# Substitutions in a minibinder against a DUF4440 domain-containing protein

The chemical problem at this site on a DUF4440 domain-containing protein from Bacteroidota was to cover a helix and a neighbouring strand edge at once. The helix mixed greasy side chains with serines and glutamates, while the strand offered backbone hydrogen bonds among threonines and aspartates.

Target sequence: MKKLLIALLLILTTSFAQNEASSQELELESLNAYLLTEYALNKNTKPLNDIATEDFVLINAPGMLENKKQAIDGVVNLDISDVTITVDKVITTEHIGIVIGVLDMKGTIMKRPVPGKIRFSSTFIKVDGKWRLKARTMTPMRMN

Starting binder, 85 residues: MSDEELFEEARRLGVKPQYFPDGGEVTPHSQIISFLQVKVAERLLREGGNKDHIRWFARMLLRRVEKLGNKELQRRARKILRKLA

Folding the sequences together gives this model.
């Protein structure tokens, strides 16, 4: 009887742990999409301001390093009419989440056409039970 | 079917979550993805997650599940939005 009860408890705890990991992956995906979409389509910097850490850094598509203020101020350079975000991979630990995928935007940046699809890597850290955006890298993808 | 089984099935099929503000085009796998995403949104609401994020997510999901014709998922997404109103 004790062995069966212990086995049932182990099954329950394992199932809970796996569900929470999958739920955290989809949570991070939706949070990343929320940040990118509001910024690009609605020029809404409030999500980035609220969710990014104060020492947040961005490596943008040209390869320039931007701090949080520069990333927020950069919204004025966008004229984007459509956004698609495809998530390729999520890597999670208890306190670190990395969302990797493809950002496909239609429109212009600094009045120039968006140069194709962008591979992004968004790194989140868990602070006081909440995911905060710590770093992001934007890498233009080659068509060939 | 449990959430674990659904996540395993989605991975087996190679389904990649996509995020379109207007809900996007529906594919053969849209039902599985939408079901999993609605459950995550419901969980975030129960746990007191960021309300603006959850509202955005539920609105995007509602647009997709309306295209799918899935009345149960529509009802669930609308319920999330009502609770955030």
């Amino acid at each position: 009887m004790k062995k069966l009860l212990i086995a049932l408890l182990l099954i329950l705890t394992t199932s809970f742990a796996q569900n929470e990991a999958s739920s955290q992956e989809l949570e991070l995906e939706s949070l990343n999409a929320y940040l990118l979409t509001e910024y690009a389509l609605n020029k809404n910097t409030k999500p980035l301001n609220d969710i990014a850490t104060e020492d947040f850094v961005l490596i943008n598509a040209p390869g320039m390093l931007e701090n949080k203020k520069q990333a927020i101020d950069g919204v004025v350079n966008l004229d984007i009419s459509d956004v698609t975000i495809t998530v390729d991979k999520v890597i999670t630990t208890e306190h670190i989440g990395i969302v990797i995928g493809v950002l496909d935007m239609k429109g212009t940046i600094m009045k120039r056409p968006v140069p194709g699809k962008i591979r992004f890597s968004s790194t989140f850290i868990k602070v006081d039970g909440k995911w905060r955006l710590k770093a992001r890298t934007m890498t233009p993808m080659r068509m060939n | 079917m449990s959430d674990e089984e659904l996540f395993e099935e989605a991975r087996r099929l190679g389904v990649k979550p996509q995020y379109f503000p207007d809900g996007g085009e529906v594919t053969p796998h849209s039902q599985i993805i939408s079901f999993l995403q609605v459950k995550v949104a419901e969980r975030l609401l129960r746990e007191g997650g960021n309300k603006d994020h959850i509202r955005w997510f539920a609105r995007m999901l509602l647009r997709r599940v309306e295209k799918l014709g899935n009345k149960e998922l529509q009802r669930r997404a609308r319920k999330i939005l009502r609770k955030l109103a």

The binder laid a loop along the strand and set three helices around the target helix. Each step altered the running best, which changed only where stated. Nothing here was measured; all structures and effects were predicted.

## Step 1: R to Y at position 43

By the model's reckoning, R to Y at position 43 gave a far weaker binder than the running best. The arginine, in the binder's second helix, had only grazed target S23, and tyrosine found no lasting contact. Losing a positive charge near an acidic surface may have mattered.

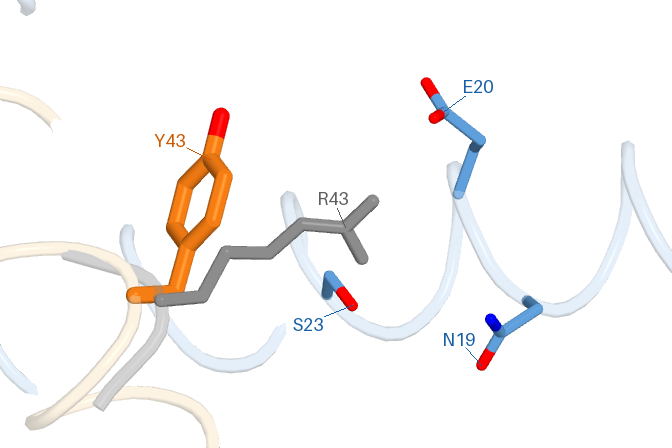
R to Y at position 43 near target N19, E20 and S23, with the old side chain gray, the new one orange and target residues blue. Each close-up shows one of several predicted models, with close polar atoms joined by dashes; the text goes by what most predictions agree on, which may be fewer bonds.

## Step 2: D to Q at position 3, F to Y at 7, R to K at 11

These substitutions changed the first helix, and a severe predicted impairment followed. Binder D3 had brushed target N19, F7 had rested on target S22 and L26, and R11 had hydrogen-bonded to that serine. The variant could not be placed reliably, leaving the cause unresolved.

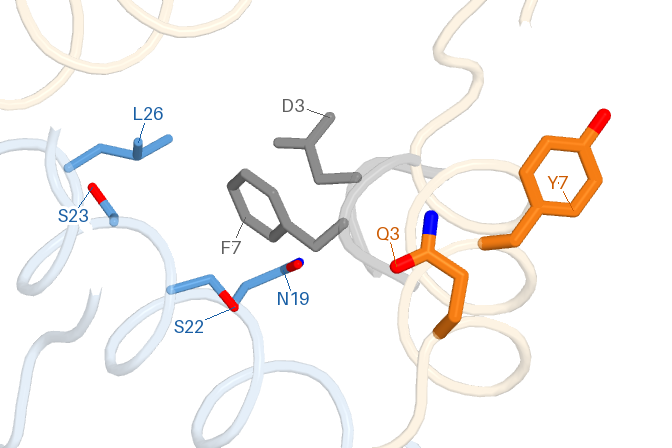
F to Y at position 7 and D to Q at 3, overlaid on the earlier pose near target N19, S22, S23 and L26.

## Step 3: F to L at position 57

For F to L at position 57, predicted binding was essentially unchanged. Both side chains lay against target S30 from the third helix, so this contact apparently needed no aromatic ring.

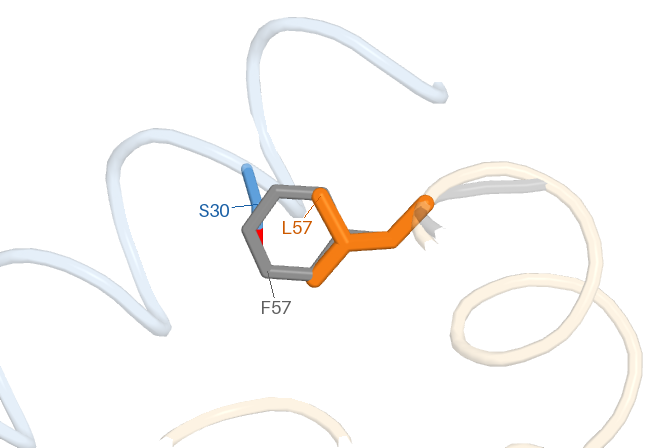
F to L at position 57 beside target S30.

## Step 4: Y to F at position 19, L to H at 44, F to Y at 57

This combination likely made the binder much looser. In the loop, binder F19 kept the backbone bond to target I85 but lacked the hydroxyl that had bonded to target E29. Binder H44 added a hydrogen bond to target E27, and Y57 still met target S30. The missing hydroxyl was one suspect among three changes.

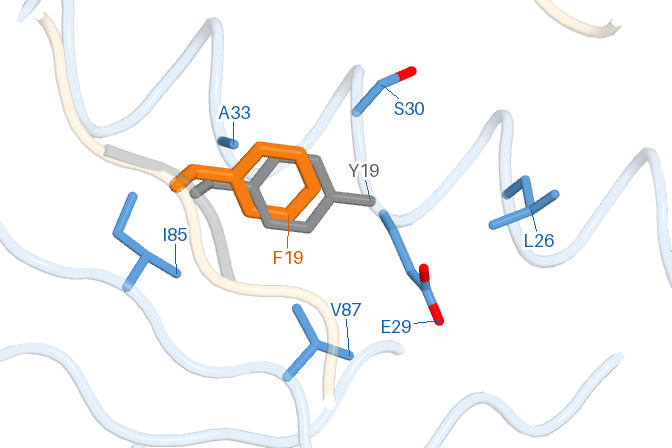
Y to F at position 19 among target L26, E29, S30, A33, I85 and V87.

## Step 5: R to K at position 59

The model rated R to K at position 59 far below the running best and found no trustworthy pose. This third-helix arginine had no persistent target contact, so the interface offered no explanation.

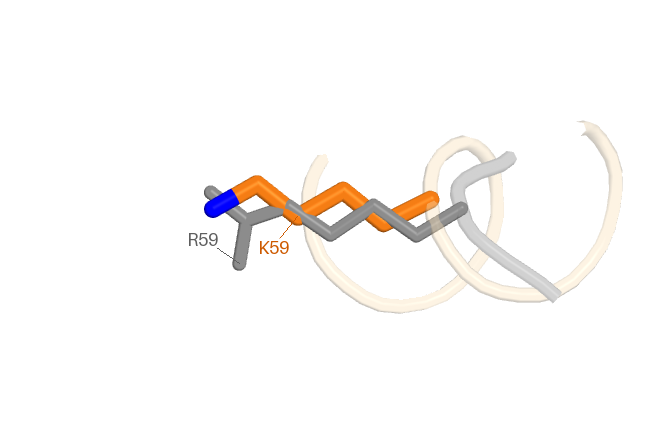
R to K at position 59, overlaid on the earlier pose, with no target residue close enough to draw.

## Step 6: L to H at position 44

The second helix received L to H at position 44 alone, and predicted binding suffered badly. Histidine still touched target E27, but binder V40 lost its contact there. Leucine probably fitted the glutamate's aliphatic stem better, and this substitution could have sufficed for the loss in step 4.

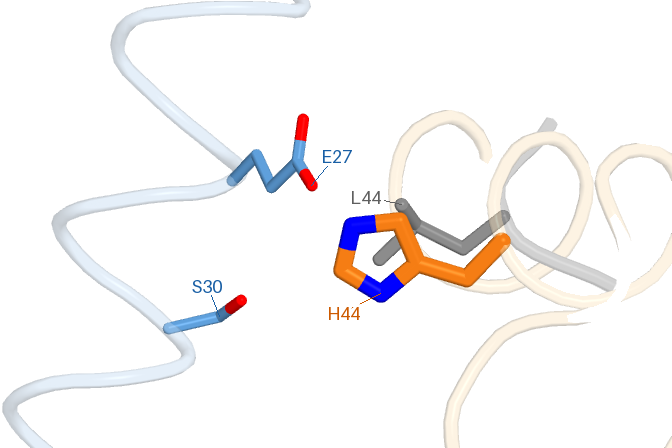
L to H at position 44 beside target E27 and S30.

## Step 7: P to I at position 17, V to T at 40, F to L at 57

Here the prediction was improved binding, and the variant became the running best. Binder I17 preserved proline's packing on target E29 and backbone bond to V87. Binder T40 still covered target L26 and E27, and L57 target S30, while W56 lost touch with target E38. These contacts did not explain the gain, though isoleucine generally suits an extended backbone.

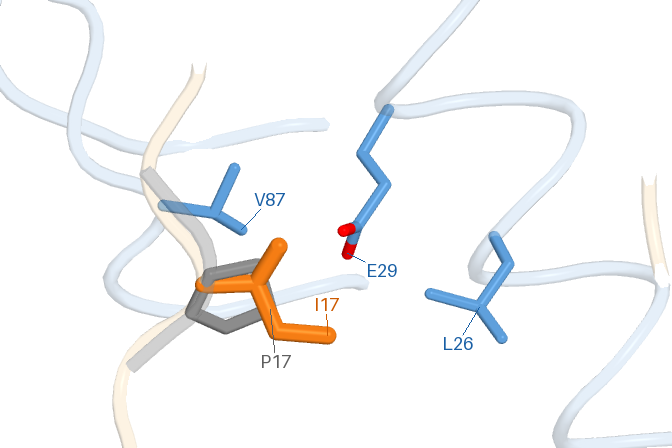
P to I at position 17 near target L26, E29 and V87.

## Step 8: K to T at position 16, L to M at 36, H to V at 53

The three together likely loosened binding greatly. Binder T16 lost lysine's salt bridge to target D88, and M36 gave up a faint contact with target L26. Binder V53 still packed against target S30, L31 and Y34, without histidine's hydrogen bonds to S30 and the L31 backbone. Binder T40 and R43 also lost contacts with target E27. Packing alone seemed a poor replacement for the polar links.

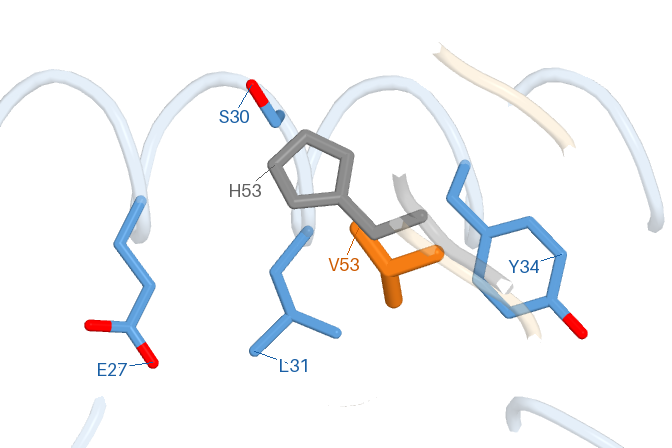
H to V at position 53 among target E27, S30, L31 and Y34.

## Step 9: D to L at position 52, H to I at 53, W to H at 56

By the model's estimate, this variant bound far more weakly, with no dependable pose. Binder D52 had merely skimmed target Y34, but H53 had supplied hydrogen bonds and W56 had covered target A33, Y34 and T37. Removing both probably undermined the third helix's footing.

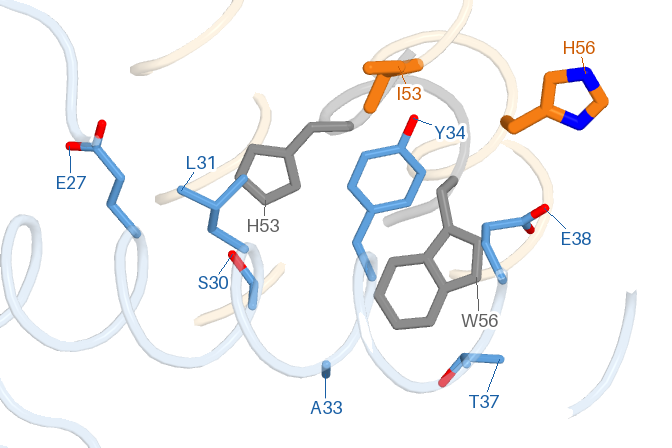
H to I at position 53 and W to H at 56, overlaid on the earlier pose near target S30, L31, A33, Y34 and T37.

## Step 10: F to Q at position 7, T to I at 40, R to Y at 43

With these substitutions came a large predicted impairment. Binder Q7 hydrogen-bonded to target S22, and I40 extended its packing to target S23. However, binder R43 had by now been hydrogen-bonding to target S23 and salt-bridging E27, whereas tyrosine only leaned on the serine. As in step 1, arginine seemed better matched to this patch.

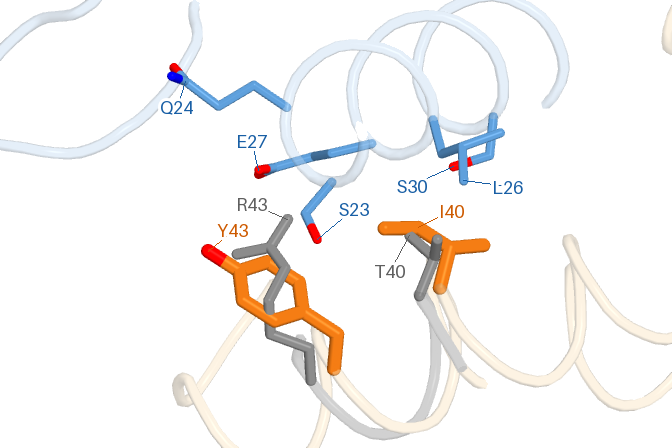
T to I at position 40 and R to Y at 43 near target S23, Q24, L26, E27 and S30.

## Step 11: F to K at position 20

For F to K at position 20, the computed verdict was improved binding, making this the running best. Phenylalanine had rested on target T84; lysine hydrogen-bonded to it and formed a salt bridge with target D82, plausibly suiting the polar strand. Binder Q18 shifted from target T86 to T84.

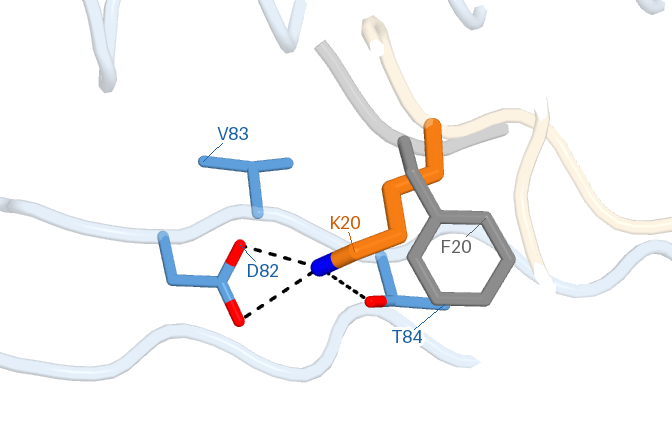
F to K at position 20 beside target D82, V83 and T84.

## Step 12: F to W at position 7, I to T at 17, L to I at 36

This set likely left binding neither tighter nor looser. Binder W7 largely lost phenylalanine's packing on target S22, E25 and L26, while T17 gained a hydrogen bond to target E29 and I36 settled against target L26. Gains and losses may have cancelled.

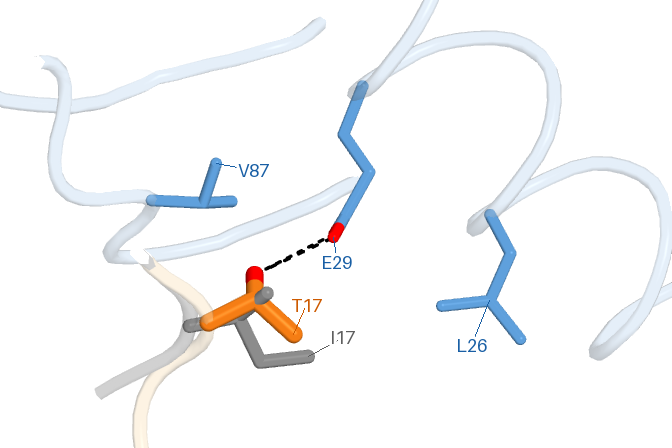
I to T at position 17 near target L26, E29 and V87.

## Step 13: A to L at position 10, R to K at 59, E to K at 66

The model judged this variant a stronger binder, and it became the running best. None of these helical positions held a target contact before or after, although binder E4 gained hydrogen bonds to target S22 and binder Q18 regained one to target T86. The effect was presumably indirect. Lysine at 59, so costly in step 5, was tolerated in this background.

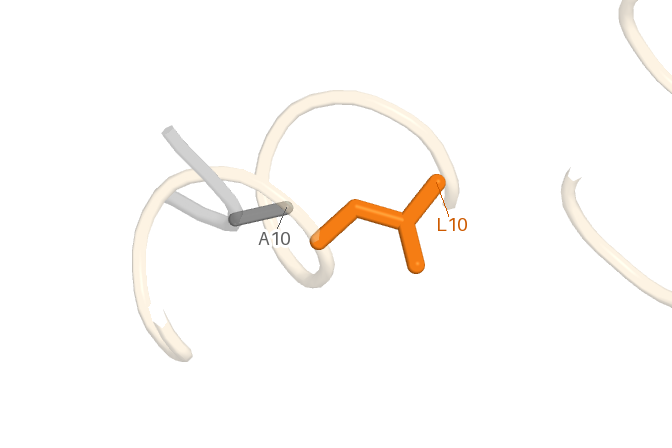
A to L at position 10, with no target residue close enough to draw.

## Step 14: K to F at position 20

The loop was changed back by K to F at position 20, with no net predicted effect. Packing on target T84 replaced the hydrogen bond and the salt bridge to D82. Lysine was retained, but its advantage in step 11 apparently depended on the surrounding sequence.

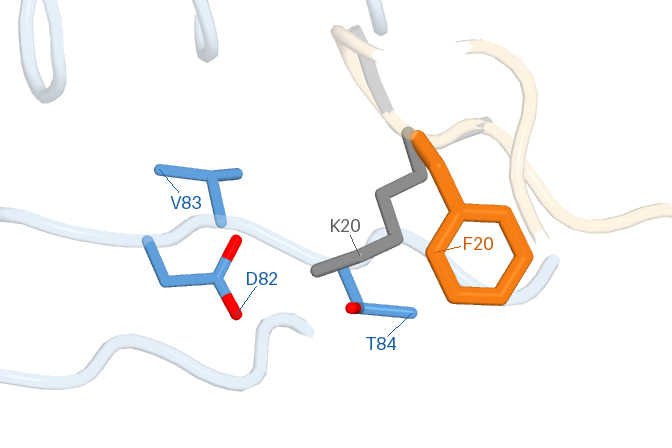
K to F at position 20 beside target D82, V83 and T84.

## Step 15: E to H at position 4, Y to W at 19, L to N at 44

The prediction for this trio was weakened binding. Binder H4 left target S22 while engaging target Q18 and N19, and W19 kept the bond to target E29 but packed on I85 instead of V87. Binder N44 still touched target E27, while R43 moved its salt bridge from there to target E20. As in step 6, a polar residue at 44 may have unsettled its neighbours.

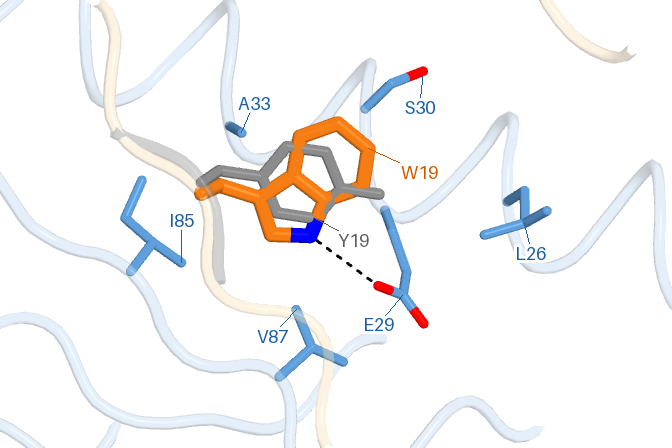
Y to W at position 19 among target L26, E29, S30, A33, I85 and V87.

## Step 16: E to N at position 4

E to N at position 4 likely made little difference to binding. Asparagine kept the hydrogen bonds to target S22 and added bonds to the backbone of target Q18 and N19, suggesting that the negative charge was dispensable.

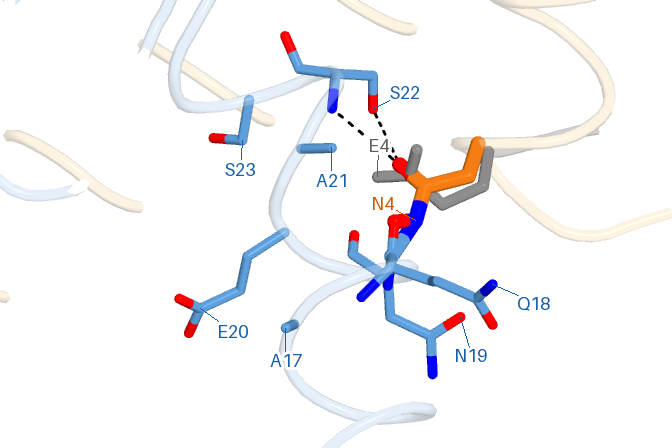
E to N at position 4 along target A17 to S23.

## Step 17: Q to K at position 18, K to S at 20, T to V at 40

By the model's reckoning, this variant bound about as well as the running best. Binder K18 packed on target T84 and T86 without glutamine's hydrogen bond, and S20 kept the bond to target T84 without the salt bridge. Binder V40 reached target S23 as well as L26 and E27. These positions appeared forgiving.

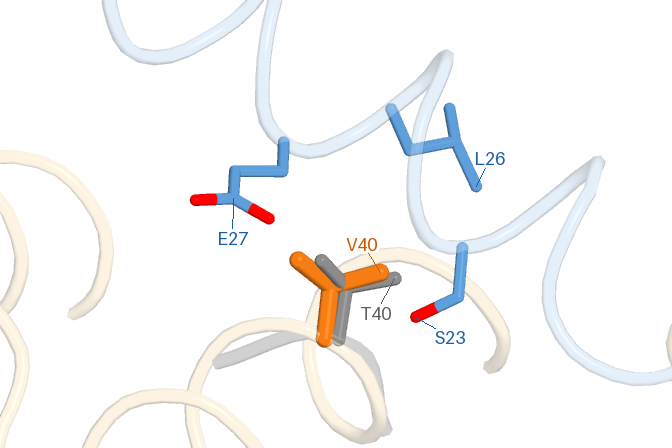
T to V at position 40 beside target S23, L26 and E27.

## Step 18: E to K at position 4, F to P at 7, N to L at 50

These substitutions brought a predicted impairment. Binder K4 lost the bonds to target S22, and P7 retained only target L26 of phenylalanine's partners. Binder L50, in a loop, packed more closely on target I51. That seemingly could not offset the lost contacts, and proline may also have distorted the first helix.

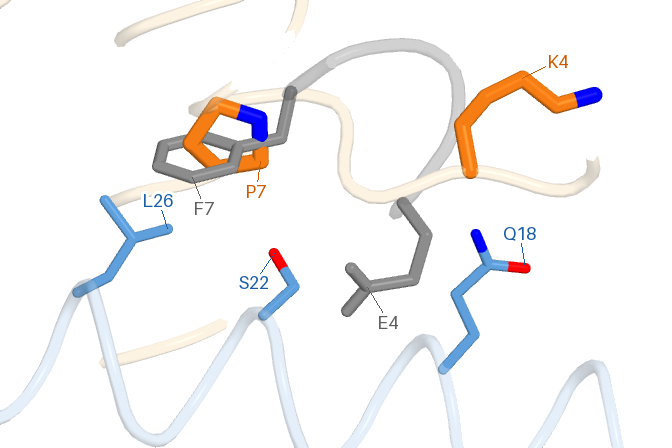
E to K at position 4 and F to P at 7 near target Q18, S22 and L26, with the old binder overlaid on the new pose.

## The overall best and what the target wants

The best design came from step 13 and carried the substitutions of steps 7, 11 and 13. It was predicted to bind far better than the start, through a confidently modelled interface.

Its sequence: MSDEELFEELRRLGVKIQYKPDGGEVTPHSQIISFLQVKTAERLLREGGNKDHIRWLAKMLLRRVKKLGNKELQRRARKILRKLA

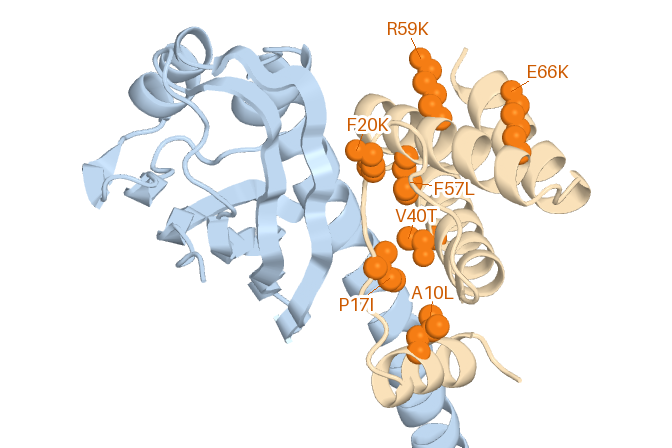
The final complex, with the target pale blue, the binder pale orange and side chains differing from the start as orange spheres.

Along the strand, the predictions favored backbone pairing from binder positions 17 and 19 to target V87 and I85, with tyrosine at 19 bonding to target E29 and lysine at 16 meeting target D88. Position 20 accepted lysine or phenylalanine.

Along the target helix, they favored a hydrogen-bonding residue at binder position 4, phenylalanine at 7, threonine or valine at 40, and arginine at 43 and leucine at 44 around target E27. They also favored histidine at 53 for target S30 and L31, tryptophan at 56 over target A33 to T37, and leucine or phenylalanine at 57.

The clearest things to avoid were tyrosine at 43 and histidine at 44, each predicted to be costly alone. Aliphatic residues at 53 and proline at 7 also looked unfavorable, but were tried only in combination, as were changes at 16, 19 and 56.